Nanobody design against a bacterial DUF2442 domain-containing protein

This site on a bacterial DUF2442 domain-containing protein posed a mixed chemical problem. Leucine and phenylalanine side chains lay beside a strand and among several aspartates, so a binder had to cover nonpolar surface without leaving polar groups unpartnered.

Target sequence: MNPRIKQVIPRDDYKLLLFFTNGEKGVYDCLHLLDFGVFKELQDKNYFKLAKALHGTVVWPHEQDICPDTLYLDSVKENA

Starting nanobody: QVQLQESGGGLVQAGGSLRLSCAASGNISSINMMGWYRQAPGKERELVASIYSSGRIRYADSVKGRFTISRDNAKNTVYLQMNSLKPEDTAVYYCAAYIISRSYYGGYFHRITRYWGQGTQVTVSS

Predicted starting complex, target first:
């Protein structure tokens, strides 16, 4: 089972700094999500920054979330 | 829930053409977008072309006018026609599909998930 999200820090450039349960860190780029239906709301930077870690993934108040495996596999990992 | 199979990669001389195919199977009715990404050695994976369920198409600036994405709904297949190939187009090309589905664990969520194919190598020699 891939590591889950422990903490998220949303950035102004539509990227998420992710901290995983195994101690890894990564950056996930949300730009491509801004074209998908209910995820278009993320284009508002004031809304985007409301991202929080919940249920092992990243969620927004209007019930958008991202598959935690997608977040782990597609994030660019940072070196220790 | 979704399987993606690429084909059509290979070695070609600069100025040549290749046609990539990506066949989707499984729970294909929930696909919101299919597209092609590429990753050259030492670089990040980048979007090349995408086609949305609405019919909207997007291209990376570096391929506009040379590459064409299309879809055959009867075969659940997307194609990438690559013309006027350059050495800098050398990369592994990946098919991707984005799905929005419902999930529940303390509330109803609209979950986005991305599926990747295995990739097909495109090599453009000078």
């Amino acid at each position: 089972m891939n590591p889950r999200i422990k903490q998220v820090i949303p950035r102004d450039d539509y990227k998420l700094l992710l901290f995983f349960t195994n101690g890894e860190k990564g950056v996930y780029d949300c730009l491509h999500l801004l074209d998908f239906g209910v995820f278009k709301e993320l284009q508002d930077k004031n809304y985007f920054k409301l991202a929080k870690a919940l249920h092992g993934t990243v969620v927004w108040p209007h019930e958008q979330d991202i598959c935690p495996d997608t977040l782990y596999l597609d994030s660019v990992k940072e070196n220790a | 829930q979704v399987q993606l199979q690429e084909s059509g990669g290979g070695l070609v001389q600069a100025g040549g053409s290749l046609r990539l195919s990506c066949a989707a199977s499984g729970n294909i009715s929930s696909i919101n977008m299919m597209g092609w990404y590429r990753q050259a050695p030492g670089k990040e994976r980048e979007l090349v072309a995408s086609i949305y369920s609405s019919g909207r198409i997007r291209y990376a600036d570096s391929v506009k006018g040379r590459f064409t994405i299309s879809r055959d709904n009867a075969k659940n297949t997307v194609y990438l026609q690559m013309n006027s190939l350059k050495p800098e187009d050398t990369a592994v090309y990946y098919c991707a599909a984005y799905i929005i589905s419902r999930s529940y664990y303390g509330g109803y969520f609209h979950r986005i998930t991305r599926y990747w194919g295995q990739g097909t190598q495109v090599t453009v020699s000078s």

All structures and binding outcomes here are predictions, with no experimental measurements behind them. Numbering is sequential along each chain rather than by an antibody scheme, and all mutations are in the binder.

1. F109V+H110R changed CDR3, where F109 lay against target V59, E63 and D65, and H110 touched target V38. The variant ranked better and became the working design. V109 met target Q64 and D65, while R110 kept the V38 contact and the backbone hydrogen bonds to target E63 and D65. Positive charge may have suited this acidic stretch, though neither mutation was tested alone.

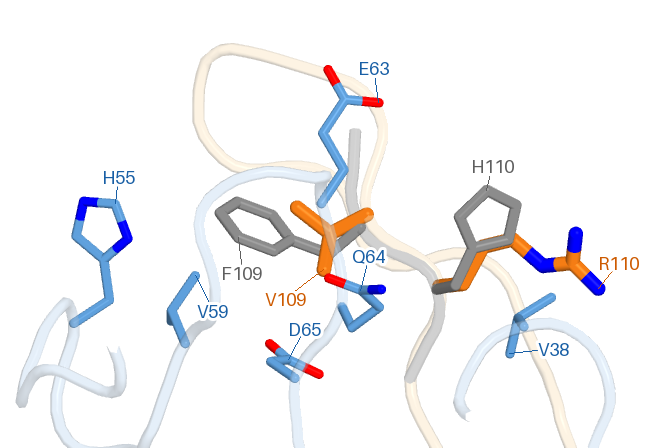
F109V+H110R near target V38, E63 and D65, with old side chains gray, new ones orange and target residues blue. Dashes in these pictures mark polar contacts in a single prediction; the text goes by what most predictions agree on, which may be fewer bonds.

2. Y98A+V109H+T113S replaced a tyrosine touching target H32 and F36, the valine on target Q64 and D65, and a threonine on target C67. Predicted binding improved, and all three were carried forward. A98 kept only F36, giving up a hydrogen bond to H32, which binder R114 now touched. H109 met target E63, and S113 stayed on C67. These contacts did not clearly explain the gain.

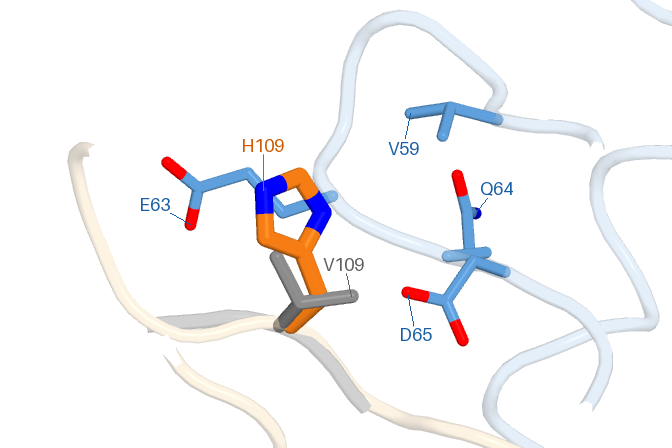
V109H beside target V59, E63, Q64 and D65.

3. N32D+I112F altered a CDR1 asparagine on target F36 and a CDR3 isoleucine among target L33, F36, F39 and I66. Computed binding went up, and both entered the working design. D32 still touched F36. F112 traded I66 for target H32 and T70, retaining backbone hydrogen bonds to target D65 and C67. The ring perhaps filled this hydrophobic patch better, although D32 may have contributed.

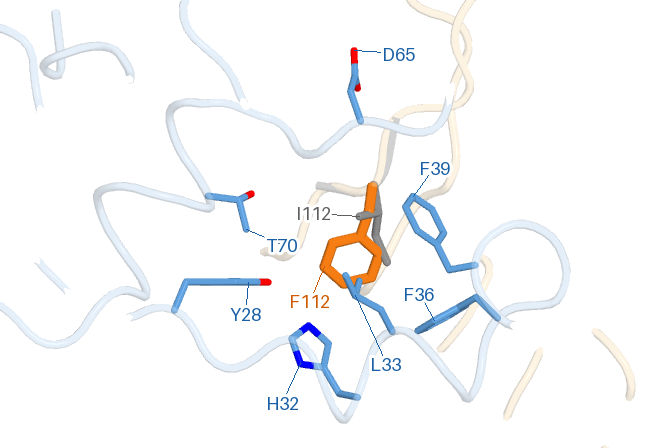
I112F among target H32, L33, F36, F39 and T70.

4. R58W+R114H replaced arginines that formed salt bridges with target D35 and D74, from CDR2 and CDR3 respectively. The variant ranked far worse than the working design. W58 found no stable partner, and H114 kept only a backbone hydrogen bond to target T70. Losing both charge pairs was the likely cost.

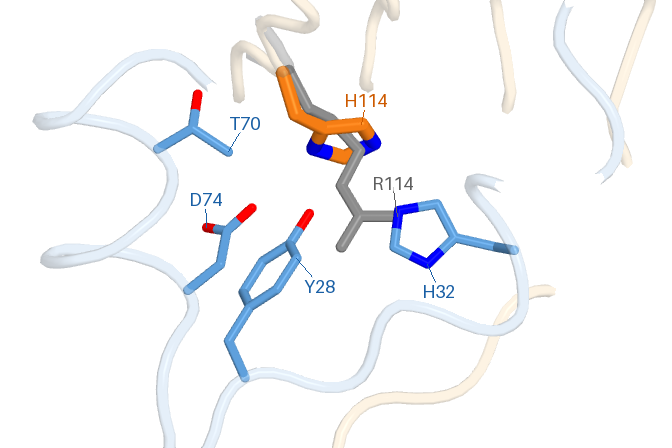
R114H near target H32, T70 and D74.

5. R58F+R111I changed the arginine paired with target D35 and a CDR3 arginine that paired with target D65 and lay against C67. Predicted binding was sharply reduced. No reliable binding arrangement emerged, plausibly because nonpolar side chains could not compensate the two carboxylates.

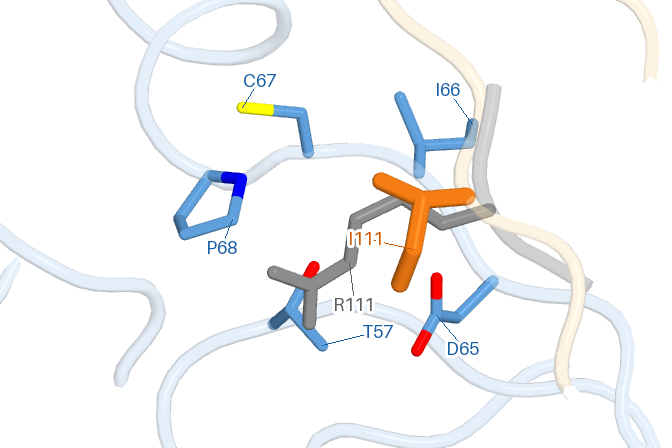
R111I overlaid on the working design's pose, near target D65 and C67.

6. R111H+F112N exchanged the partner of target D65 and the ring on the hydrophobic patch. Computed binding went down steeply, and the nanobody's placement was uncertain. A mostly neutral histidine and a small polar amide probably replaced neither the charge nor the nonpolar bulk.

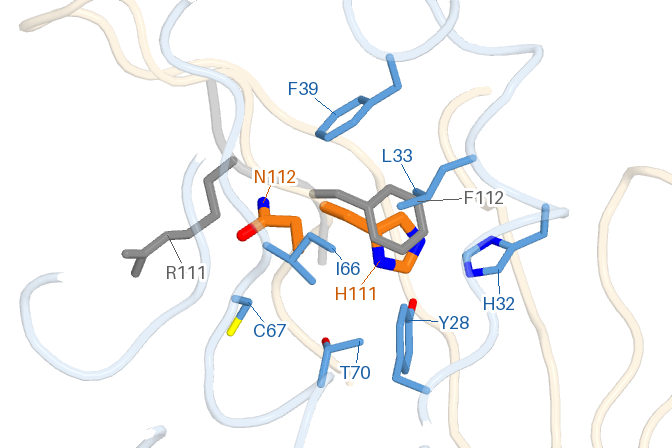
R111H+F112N with target L33, F39, I66 and C67.

7. I100Y+G106S+R114T involved an isoleucine on target F36 and F39, a glycine grazing target H55, and the arginine paired with target D74. The set was predicted to diminish binding greatly. Without a dependable complex, crowding at binder position 100 and loss of the salt bridge remained guesses.

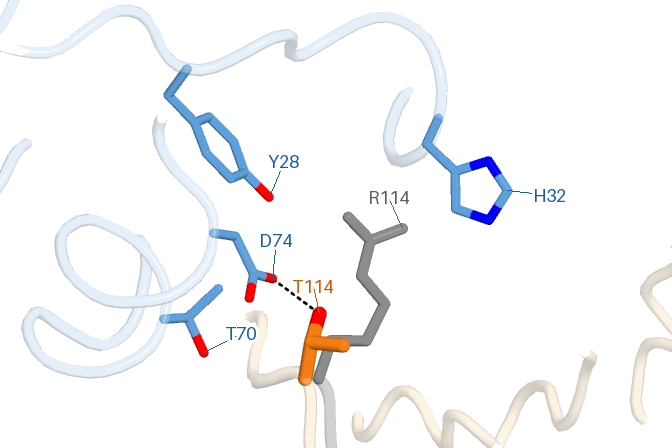
R114T beside target H32, T70 and D74.

8. Y52F+R56Y+Y108I changed two CDR2 partners of target D35, a hydrogen-bonding tyrosine and a salt-bridging arginine, plus a tyrosine brushing target E63. Predicted binding was essentially unchanged, so the working design stayed. F52 still rested on target D35 and F36, Y56 made no lasting contact, and I108 remained peripheral. Both polar bonds seemed dispensable, perhaps because binder R58 remained to pair with D35.

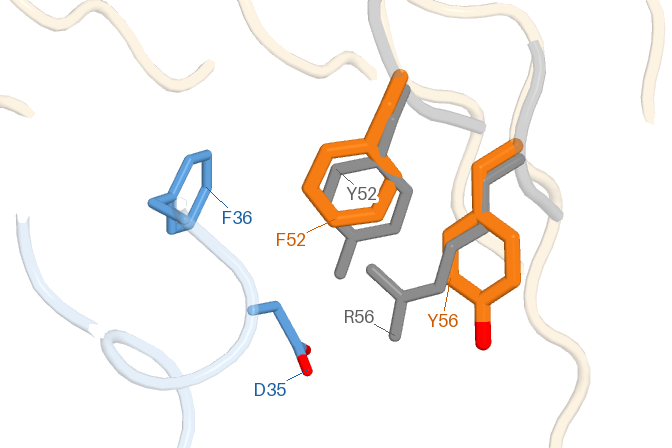
Y52F+R56Y beside target D35 and F36.

9. R111S+R114H substituted the CDR3 arginines paired with target D65 and D74. This ranked far worse and gave no trustworthy pose. The loop probably needed positive charge opposite at least one of these aspartates.

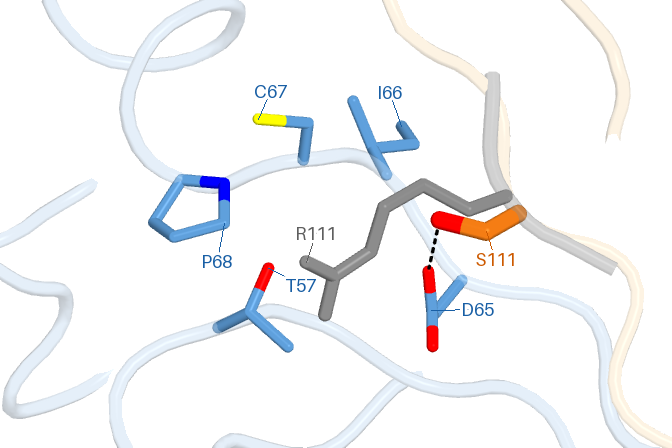
R111S near target D65, I66 and C67.

10. S103D+Y105F+R111D centred on target D65, which S103 grazed, Y105 hydrogen-bonded and R111 paired with by charge. Computed binding went far down. The nanobody sat differently, with D103 and F105 disengaged and D111 touching target I66 and bonding to D65 backbone to backbone. Repulsion between the added carboxylates and D65 may have driven the shift.

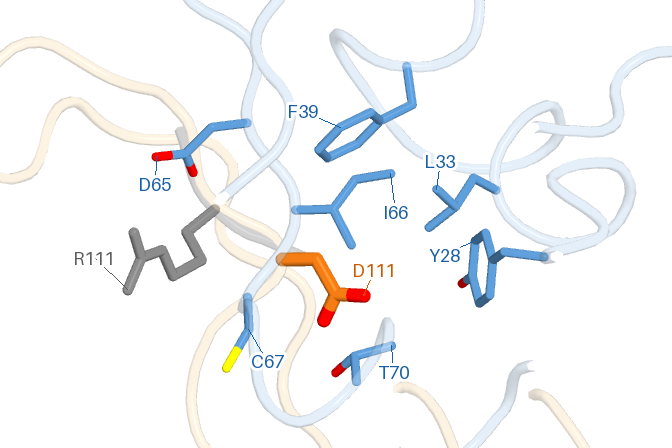
R111D with target D65, I66 and C67.

11. Y52H+R111G+F112I altered the tyrosine on target D35 and F36, the arginine on target D65, and the ring on the hydrophobic patch. Predicted binding was greatly reduced, with no well-defined pose. Isoleucine had been compatible with the earlier complexes, so the other mutations probably added to the loss.

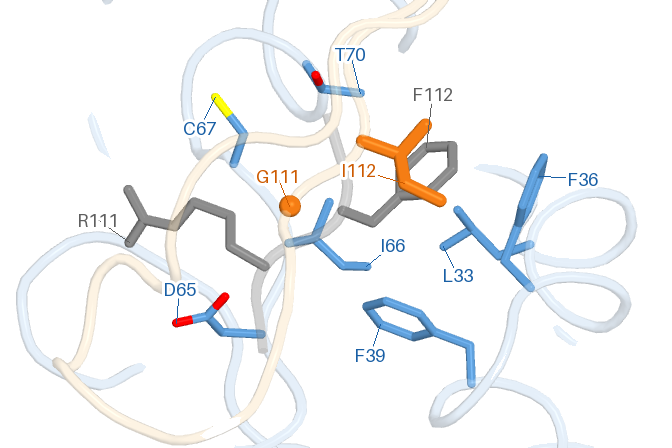
R111G+F112I near target L33, F36, F39 and D65.

12. R56S+A98R+F112I replaced a partner of target D35, the alanine on target F36, and the same ring. The variant ranked far worse. R98 formed a new salt bridge with D35 and I112 regained target I66, but S56 disengaged, and binder M33 and Y52 came off F36. The new charge pair apparently could not offset the smaller side chain at 112 and the disturbed packing.

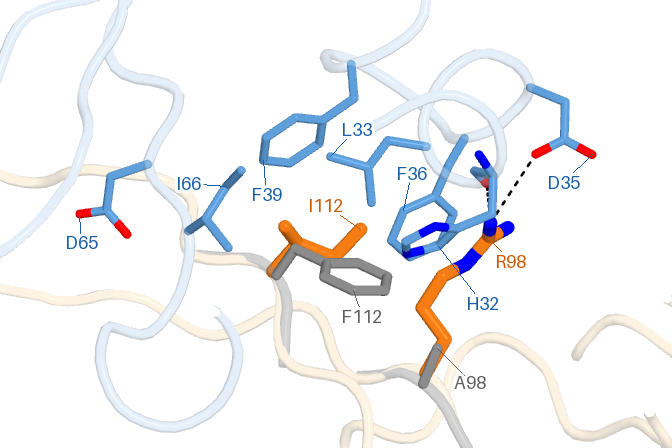
A98R+F112I among target H32, D35, F36 and I66.

13. R56N+R110M+F112V changed the arginine on target D35, another touching target V38 and the H62 backbone, and the ring. Together they were predicted to diminish binding strongly. N56 only brushed target K40, M110 kept just its backbone bonds, and V112 reached target I66 but lost H32, F36 and T70. Backbone pairing seemed insufficient once the side chains covered less of the target.

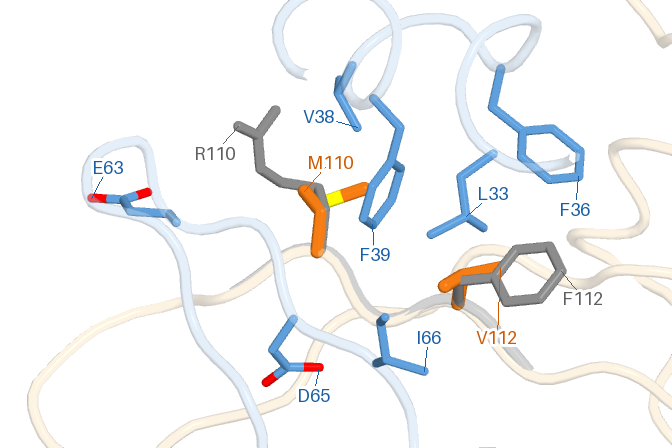
R110M+F112V with target L33, V38, F39 and E63.

14. R56G+F112P+R114H affected the partners of target D35 and D74, and the phenylalanine whose backbone bonded to target D65 and C67. Computed binding went down sharply, and the complex was poorly defined. Proline lacks an amide hydrogen, so it may have broken the backbone pairing besides removing the ring.

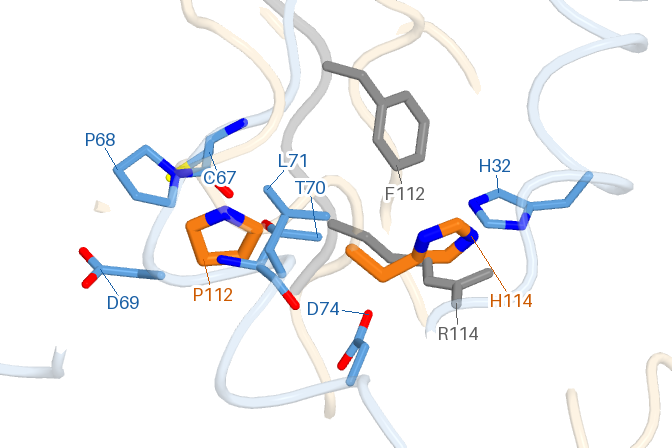
F112P+R114H overlaid on the working design's pose, near target C67, T70 and D74.

15. D32N+R111H+F112L changed residues lying on target F36, D65 and the hydrophobic patch, respectively. The combination ranked far worse and could not be placed reliably. Leucine preserved nonpolar character, which suggested that ring shape or the arginine's charge was missed.

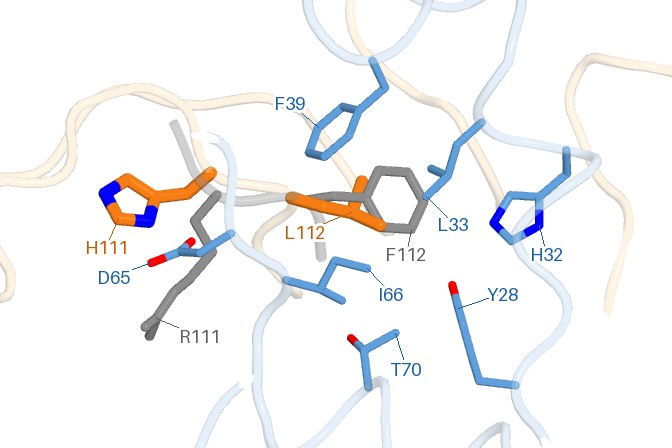
R111H+F112L near target L33, F39 and D65.

16. D32N+R111E restored the starting residue beside target F36 and reversed the charge facing target D65. Predicted binding was severely reduced, with no credible pose. Since earlier complexes had accommodated N32, placing an acid opposite D65 was the likelier cause.

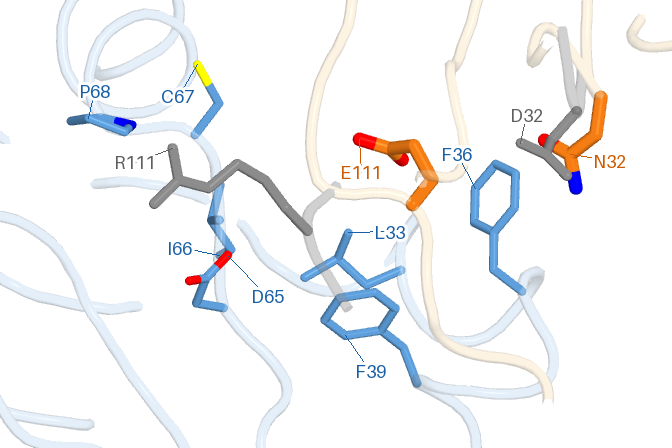
D32N+R111E overlaid on the working design's pose, near target F36 and D65.

17. R58S+R114S put serines in place of the arginines paired with target D35 and D74. Computed binding went far down. S58 lost contact, S114 hydrogen-bonded to D74, and binder E44 came close to the like-charged target D29. A neutral hydrogen bond apparently could not stand in for the lost salt bridges.

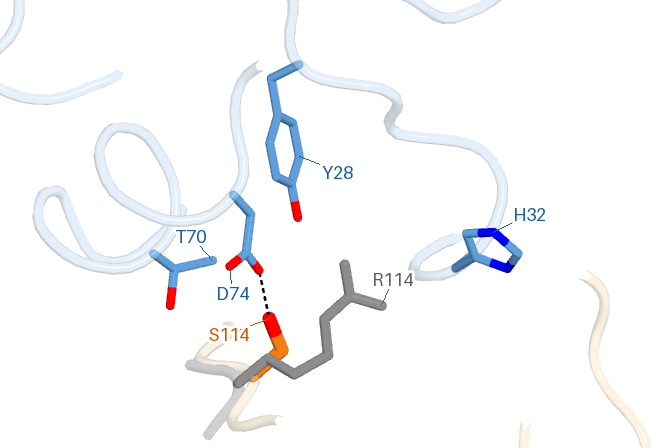
R114S with target H32, T70 and D74.

18. D32M+Y52H+F112R changed three residues that all touched target F36. The set was predicted to diminish binding greatly, and no dependable arrangement resulted. Forcing a charge onto the hydrophobic patch was a plausible cause, though not an isolated one.

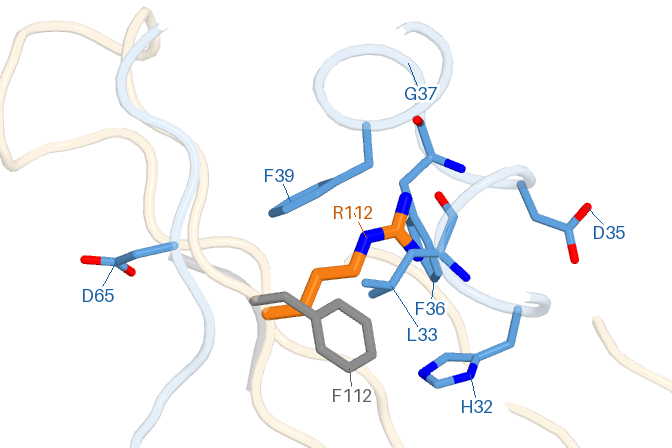
F112R overlaid on the working design's pose, among target L33, F36 and F39.

The best design was the working design from trial 3, carrying N32D+Y98A+F109H+H110R+I112F+T113S. It ranked far better than the start, and its interface was predicted with confidence.

Final nanobody: QVQLQESGGGLVQAGGSLRLSCAASGNISSIDMMGWYRQAPGKERELVASIYSSGRIRYADSVKGRFTISRDNAKNTVYLQMNSLKPEDTAVYYCAAAIISRSYYGGYHRRFSRYWGQGTQVTVSS

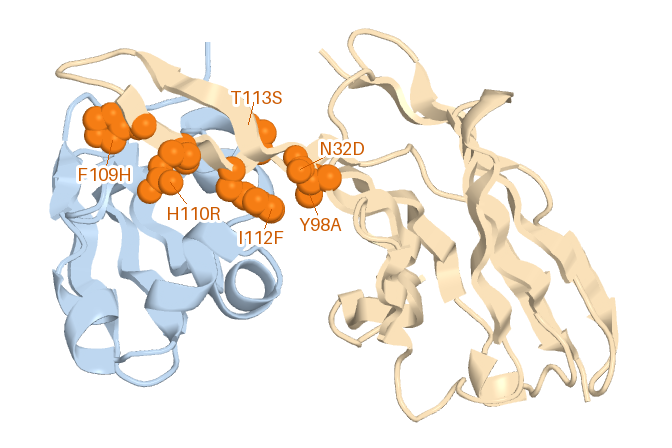
The final complex, with the target pale blue, the binder pale orange and side chains that differ from the start as orange spheres.

The predictions favor a CDR3 whose backbone, at positions 110 and 112, pairs with target E63, D65 and C67. They favor phenylalanine at binder position 112 over target L33, F36 and F39, with I100 alongside. Around that core they favor arginines at binder positions 58, 111 and 114, facing target D35, D65 and D74. A small residue at 98, histidine at 109 and arginine at 110 accompanied gains, whereas the binder's R56 charge and Y52 hydroxyl appeared optional.

The predictions disfavor smaller, polar or charged residues at 112, acids facing target D65, and replacement of arginines 58, 111 and 114. Because mutations always came in groups, these preferences are inferred from recurring patterns rather than from any single substitution.